Reading a nanobody's interface with a Streptomyces Clp R domain

The starting design is a 121-residue nanobody that sits against a mostly helical surface of a Clp R domain-containing protein from Streptomyces.

Target sequence: MRELEPQAVRLLNLAQEVCRVRHGRVVAPQDLVFAYVVRQLTPPDESPGYAAQDSASPEHVLLGPEIHAVLTLETDEPVVLGELVDLAAAHCKELIGYLGIE

Starting nanobody: QVQLVESGGGLVQPGGSLRLSCAASGITGEVIRSGWYRQAPGKQRELVARSGAFSGPEYADSVKGRFTISRDNDKSTVYLQMNSLKPEDTAVYYCNIRYLDPDGSPLYDSWGQGTQVTVSS

Predicted starting complex, target first:
Amino acid sequence: MRELEPQAVRLLNLAQEVCRVRHGRVVAPQDLVFAYVVRQLTPPDESPGYAAQDSASPEHVLLGPEIHAVLTLETDEPVVLGELVDLAAAHCKELIGYLGIE
Amino acid sequence: QVQLVESGGGLVQPGGSLRLSCAASGITGEVIRSGWYRQAPGKQRELVARSGAFSGPEYADSVKGRFTISRDNDKSTVYLQMNSLKPEDTAVYYCNIRYLDPDGSPLYDSWGQGTQVTVSS
């Protein structure tokens, strides 16, 4: 599994919360899109402690195959925020267009 | 079969410019990120510039303001414009393209063979 840089960890944790709010069990690319939108609305100096818990939590939310492909890619580079966003945008072009995100 | 061919390297004097090209062929899925990396003798490979399909370009601090990454979607070609070249830019430059499988689940990394850039003082 690749290491994630702090901003990528925060985005992924937020995407898990988005998934939980919609009562999903599997984090999908659209969860990353909405997590990114929510992140853009949060002041950058806010403490990220609200969802910074260990991924070993028994919250019963699994990472979907699209996100898993990023985490298992054969590279020594850490996962950065932009990589998750680019993945989500590629899978969610219609949603991205609808939301007007640039 | 995916192939990446870099070109545009060579010998240049300090202060000069070069434009590297990376021609990609055989890619059947969507390209989500592209990048240029370099490796000088005795050093680890380092990121020079990268750009995502959605995220904007990122540059190593050592090249900001001098190098520009761009692409031509019609030709699946990625470029690196290198201006104000310095001897410390001497390295083999590699193109990297990250793309989805046509089915959208697997993610692949492809690398070129490299092109030598030498900036002699």

Numbering runs sequentially along each chain, without an antibody scheme. The structures and the changes in binding are all computed, and no measurement confirms them.

The binder's CDR1 and CDR2 loops gather around the target's Asp86 and the helix that carries it. Its CDR3 reaches from the target's Ala69 and Leu73 across to His91, while framework Tyr37 hydrogen-bonds to the target's Glu77. Each round mutates the baseline, meaning the best design so far.

Q: The binder's Arg98, in CDR3, forms salt bridges with the target's Glu77 and Glu83, rests on Leu73 and lies near the like-charged Arg2. Is R98K a gain or a loss for binding?

A: Seemingly a wash, by prediction, so the baseline stays. Lysine keeps the Glu77 bridge and Leu73 contact, packs against Glu83 without bridging it, and no longer crowds Arg2. Either positive side chain appears to suit this acidic patch.

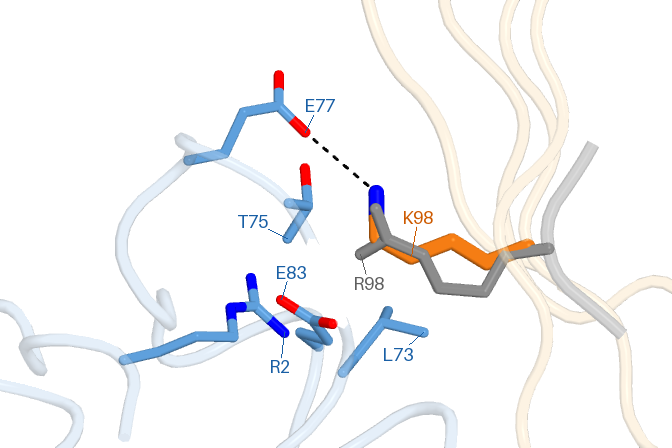
R98K near the target's Arg2, Leu73, Glu77 and Glu83, with the old side chain gray, the new one orange and target residues blue. Here and below, any dashes link polar atoms that lie close in one sampled model; only those that persist from model to model count as bonds in the text.

Q: Phe54, in CDR2, nestles among the target's Val85, Ala89, Ile96, Ile101 and Glu102, its backbone hydrogen-bonded to Asp86. Does F54I raise, lower or preserve binding?

A: It preserves predicted binding, and is not adopted. Isoleucine loses Ile96 but keeps the rest, suggesting that this largely hydrophobic pocket does not require an aromatic ring.

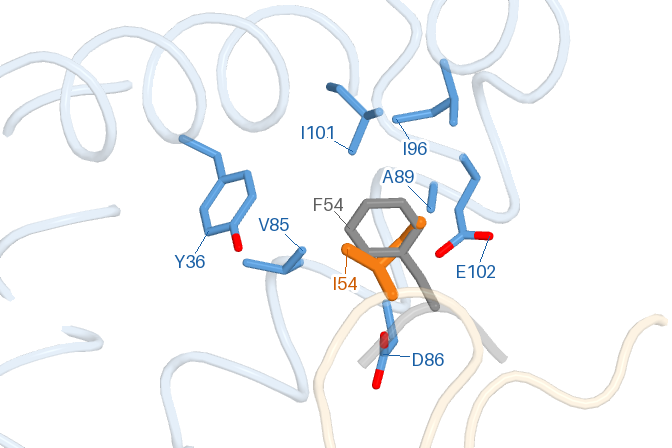
F54I among the target's Val85, Ala89, Ile96 and Ile101.

Q: Arg50, in CDR2, only grazes the target's Glu77 and Val80. What verdict would you give R50L?

A: Unfavourable; predicted binding goes down. Leucine finds no lasting contact. So slight a touch hardly explains the loss, though arginine may attract the acidic surface from a distance.

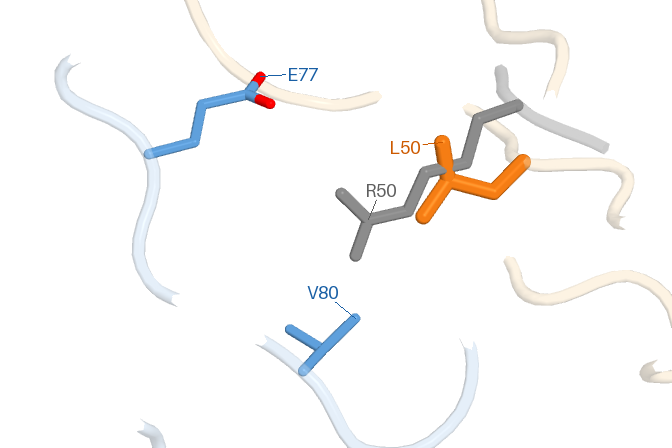
R50L beside the target's Glu77 and Val80.

Q: Asp109, in CDR3, leans on the target's Leu73. What does D109G do to affinity?

A: It reduces the computed affinity. Glycine has no side chain to lay against Leu73, and its flexibility may also loosen the loop.

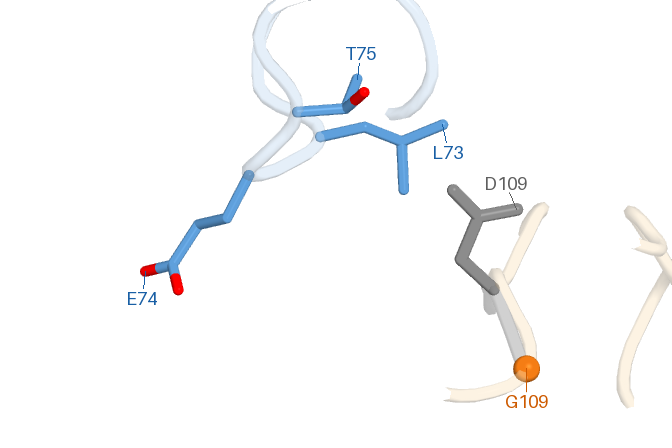
D109G near the target's Leu73, Glu74 and Thr75.

Q: Return to the binder's Phe54, in its pocket by the target's Val85, Ala89 and Ile96. Would F54W make a stronger or a weaker candidate?

A: Weaker, the prediction says. Tryptophan reaches the target's Tyr36, gives up Glu102 and keeps the other contacts. Since isoleucine is tolerated, the larger ring may simply be an awkward fit.

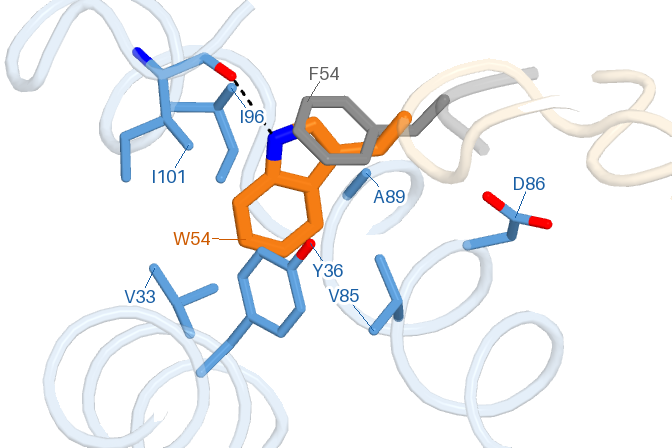
F54W among the target's Tyr36, Val85, Ala89, Ile96 and Ile101.

Q: Ser55, in CDR2, hydrogen-bonds to the target's Asp86 through both backbone and side chain. How does the S55R variant bind compared with the baseline?

A: Far more weakly, in the model. Arginine bridges to Asp86 and touches Gly82 and Val85, but serine's bonds are gone, and the binder's Arg33 loses its hold on Gly82 and its packing on Glu83 and Asp86. The newcomer probably displaces an arginine already serving this site.

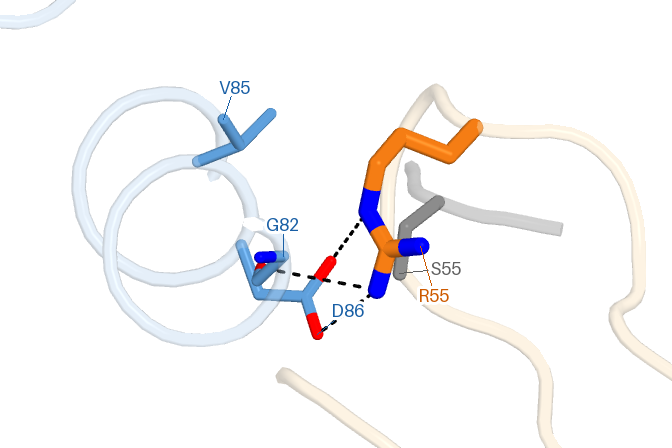
S55R beside the target's Gly82, Val85 and Asp86.

Q: Would you call S55G, at that same serine bonded to the target's Asp86, a gain or a loss?

A: A large predicted loss. Glycine makes no stable contact, and the binder's Arg98 loses its bridge to the target's Glu77. The binder's Ala53 gains a backbone bond to Asp86, apparently a poor substitute for serine's grip.

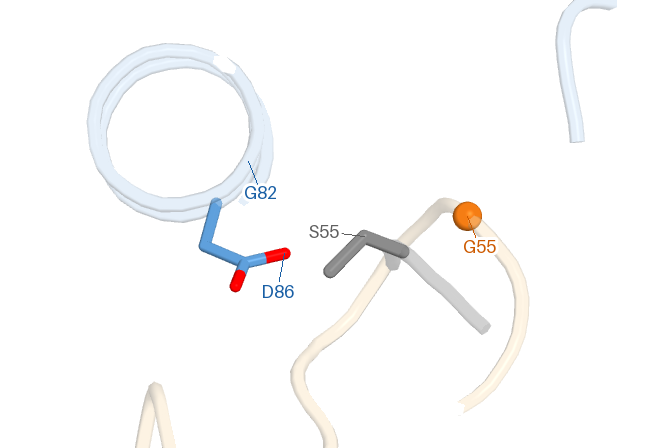
S55G beside the target's Gly82 and Asp86.

Q: Consider S55D, again replacing the serine that holds the target's Asp86. Does binding rise, fall or hold?

A: It is predicted to fall steeply. Aspartate merely rests on the target's Gly82 and brings like charge near Asp86. All three replacements give up serine's hydrogen bonds, so its small hydroxyl side chain is probably what fits here.

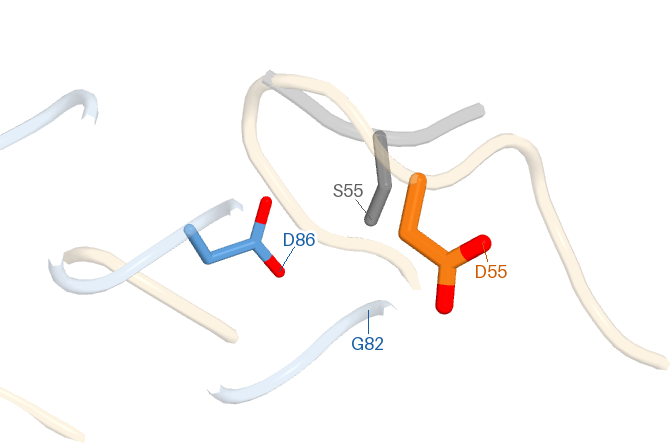
S55D beside the target's Gly82 and Asp86.

Q: Pro106, in CDR3, brushes the target's Ala69. What is your verdict on P106T?

A: Favourable; computed binding goes up, and P106T enters the baseline. Threonine touches Ala69 just as lightly, so contacts do not explain the gain. Releasing proline's constraint may help the loop settle.

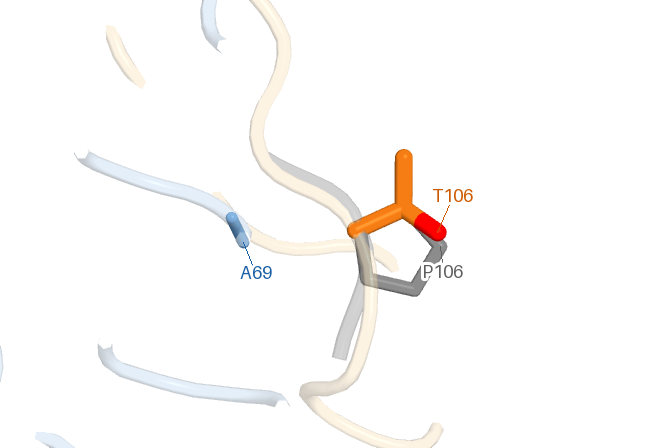
P106T beside the target's Ala69.

Q: Leu107, in CDR3, lies across the target's Ala69, Val70 and Leu73. What happens to affinity with L107A?

A: Predicted affinity is about unchanged, and leucine stays. Alanine still meets Ala69 and Leu73, although the binder's Arg33 and Gly104 lose hydrogen bonds to the target's Gly82 and His91. Leucine's full bulk seems dispensable.

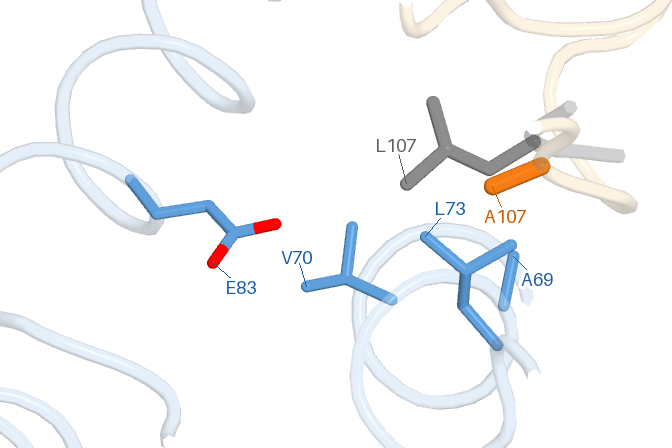
L107A near the target's Ala69, Val70 and Leu73.

Q: Arg33, in CDR1, bridges to the target's Asp86, bonds to the Gly82 backbone and packs against Glu83. Is R33T the stronger or the weaker candidate?

A: Much weaker, as modelled. Threonine only touches Asp86, and the binder's Gly104 loses its bond to the target's His91. Arginine's reach and charge together likely anchor CDR1 to this acidic helix.

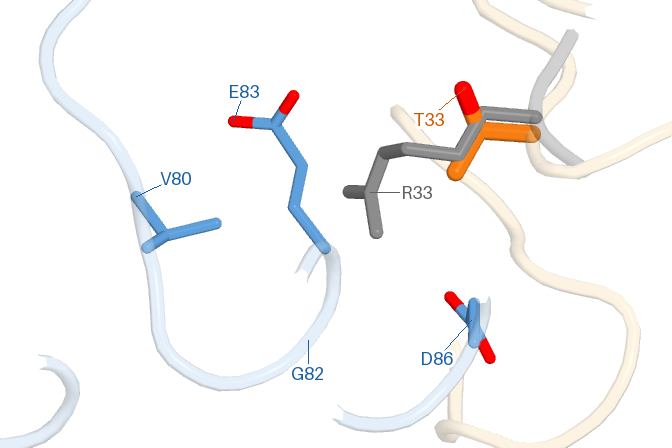
R33T near the target's Gly82, Glu83 and Asp86.

Q: The binder's Arg50 skims the target's Glu77 and Val80, Arg98 bridges to Glu77 and Glu83, and Asp109 rests on Leu73. How does R50E+R98E+D109Y compare with the baseline?

A: It is expected to bind far more weakly, and the model cannot place it reliably, so new contacts are unknown. Turning arginines into glutamates opposite an acidic patch plausibly causes repulsion, but no single mutation can be blamed.

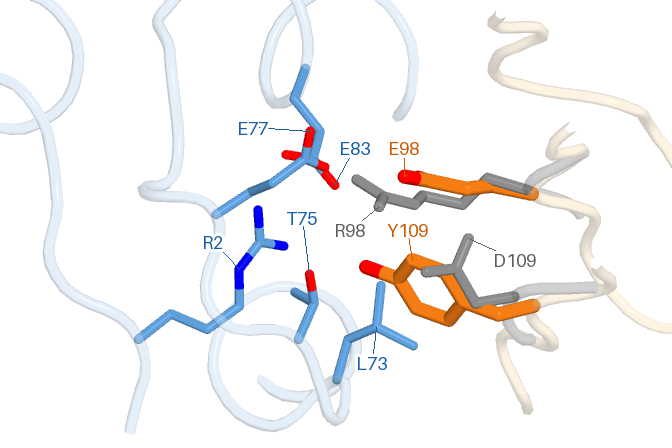
R98E and D109Y, laid onto the baseline's pose, near the target's Leu73, Glu77 and Glu83.

Q: Tyr108, in CDR3, makes only glancing contact with the target's Leu73. Is Y108S a gain or a loss, in your view?

A: Neither, by prediction, and the baseline stands. Serine is equally peripheral, so the ring seems to contribute little to the interface.

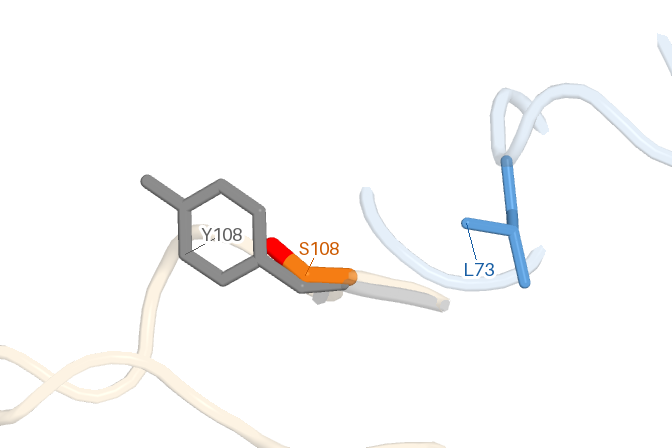
Y108S beside the target's Leu73.

Q: Ala53, in CDR2, just reaches the target's Asp86. Does A53L raise, lower or preserve binding?

A: It raises predicted binding and joins P106T in the baseline. Leucine settles on the target's Ala89 and Ala90, and its backbone bonds to Asp86. Those small alanines probably leave a shallow nonpolar surface for it to cover.

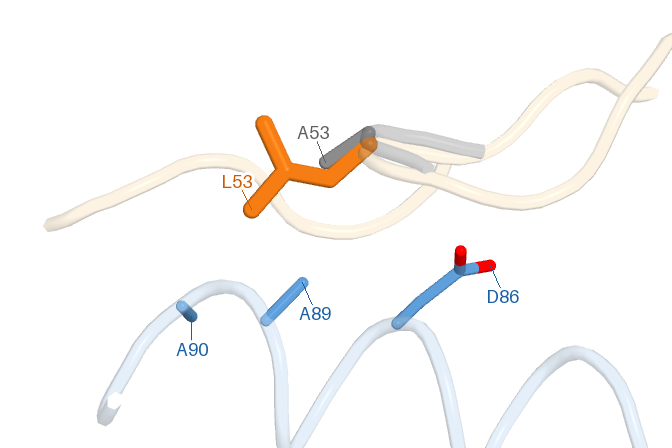
A53L against the target's Asp86, Ala89 and Ala90.

Q: The binder's Arg33 engages the target's Glu83 and Asp86, Leu100 touches His91, and Leu107 covers Ala69, Val70 and Leu73. How would you judge R33S+L100M+L107E?

A: Very unfavourable; predicted binding drops sharply, and no trustworthy pose emerges. Losing Arg33 is a likely cause, given R33T, and glutamate is ill suited to a hydrophobic patch, but the effects cannot be separated.

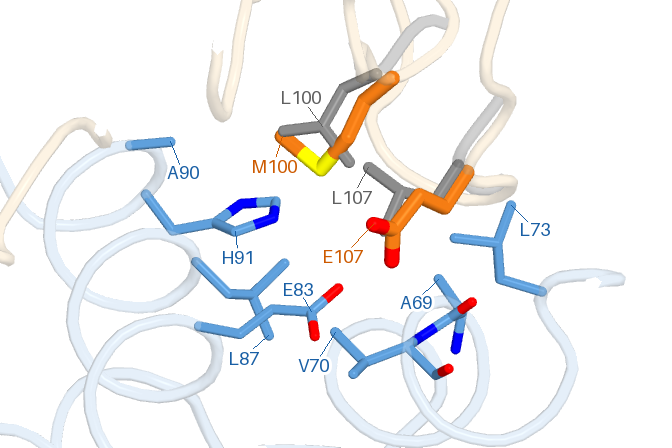
L107E and L100M, laid onto the baseline's pose, near the target's Ala69, Val70, Leu73 and His91.

Q: Gly56, in CDR2, has no regular target contact, while in CDR3 Ser105 grazes the target's Pro65 and Ala69, and Asp109 leans on Leu73. What does G56P+S105T+D109Q do to affinity?

A: It raises the computed affinity, and all three enter the baseline. The binder's Gln109 keeps Leu73 and bonds to the target's Glu74 backbone, Thr105 packs on Pro65, and Leu100 now meets Leu87. The binder's Pro56 stays clear of the target but may stiffen CDR2. Which mutation matters most is unknown.

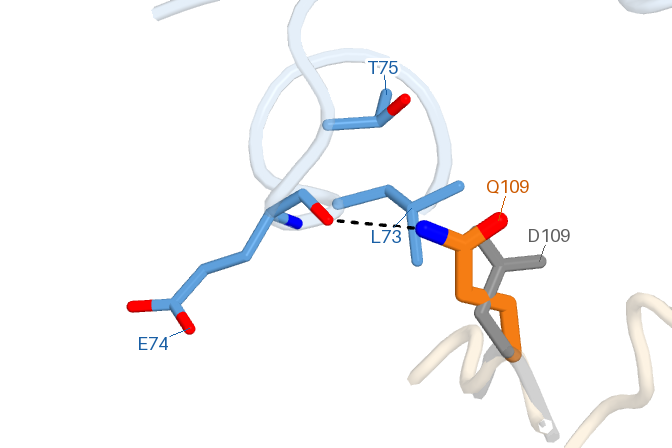
D109Q near the target's Leu73, Glu74 and Thr75.

Q: The binder's Arg98 still bridges to the target's Glu77 and Glu83 and rests on Leu73. Would R98W be stronger or weaker?

A: Weaker, it seems from the model. Tryptophan packs on Leu73 and Glu83 but forms no salt bridge, and the binder's Leu100 slips off the target's Leu87. Since lysine is tolerated, positive charge appears to matter more than bulk.

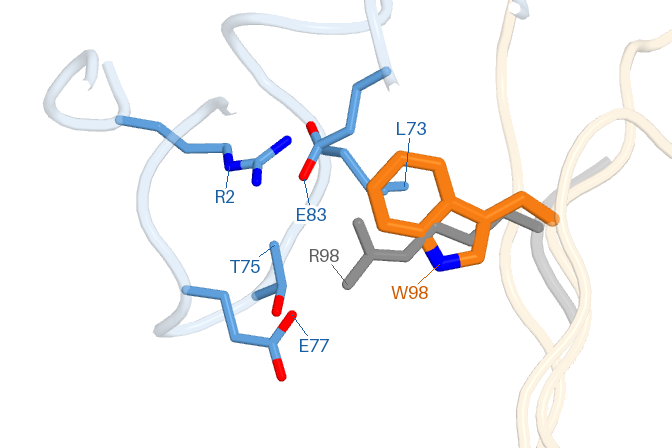
R98W near the target's Leu73, Glu77 and Glu83.

Q: The binder's Leu53 covers the target's Ala89 and Ala90 and bonds to Asp86, Arg98 pairs with Glu77 and Glu83, and Thr105 sits on Pro65. How does L53Y+R98F+T105F bind relative to the baseline?

A: Far more weakly, by prediction. Tyr53 meets the target's Ala89 and Lys93 but loses Ala90 and the Asp86 bond. Phe98 makes no salt bridge, and Phe105 touches the target's Pro65 and Glu66. The binder's Glu30, Ile32 and Tyr37 also lose packing. The lost charge echoes R98W, though each ring's share is uncertain.

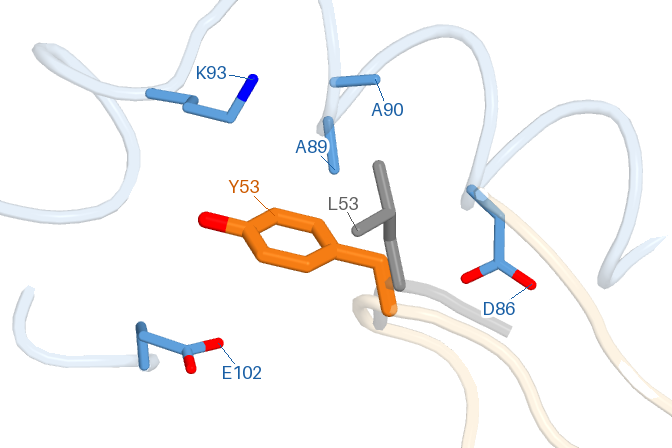
L53Y near the target's Asp86, Ala89, Ala90 and Lys93.

The best design overall is A53L+G56P+S105T+P106T+D109Q. It is predicted to bind far better than the start, with a confidently modelled interface.

Final nanobody: QVQLVESGGGLVQPGGSLRLSCAASGITGEVIRSGWYRQAPGKQRELVARSGLFSPPEYADSVKGRFTISRDNDKSTVYLQMNSLKPEDTAVYYCNIRYLDPDGTTLYQSWGQGTQVTVSS

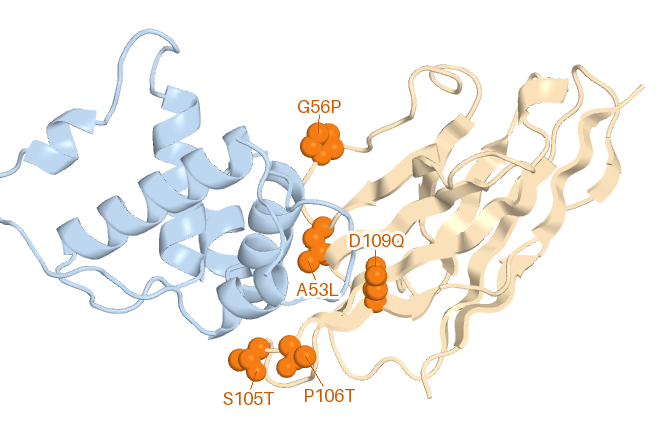
The final complex, with the target pale blue, the binder pale orange and the side chains that differ from the start as orange spheres.

What does this target want from a binder? The predictions favour an interface centred on the target's Asp86, held by the binder's long, positive Arg33 and small, hydrogen-bonding Ser55. They favour arginine or lysine at binder position 98, facing the target's Glu77 and Glu83, and keeping Arg50 nearby. Moderate hydrophobic side chains suit CDR2: leucine at 53 over the target's Ala89 and Ala90, and phenylalanine or isoleucine in the pocket at 54.

In CDR3, the predictions favour threonine at 106 and a side chain at 109 that reaches the target's Leu73, with Gln109, Thr105 and CDR2's Pro56 supported only as a set. Positions 107 and 108 each tolerate a smaller residue. The computed results argue against replacing Ser55, shortening Arg33, removing positive charge at 50 or 98, and putting tryptophan at 54 or glycine at 109.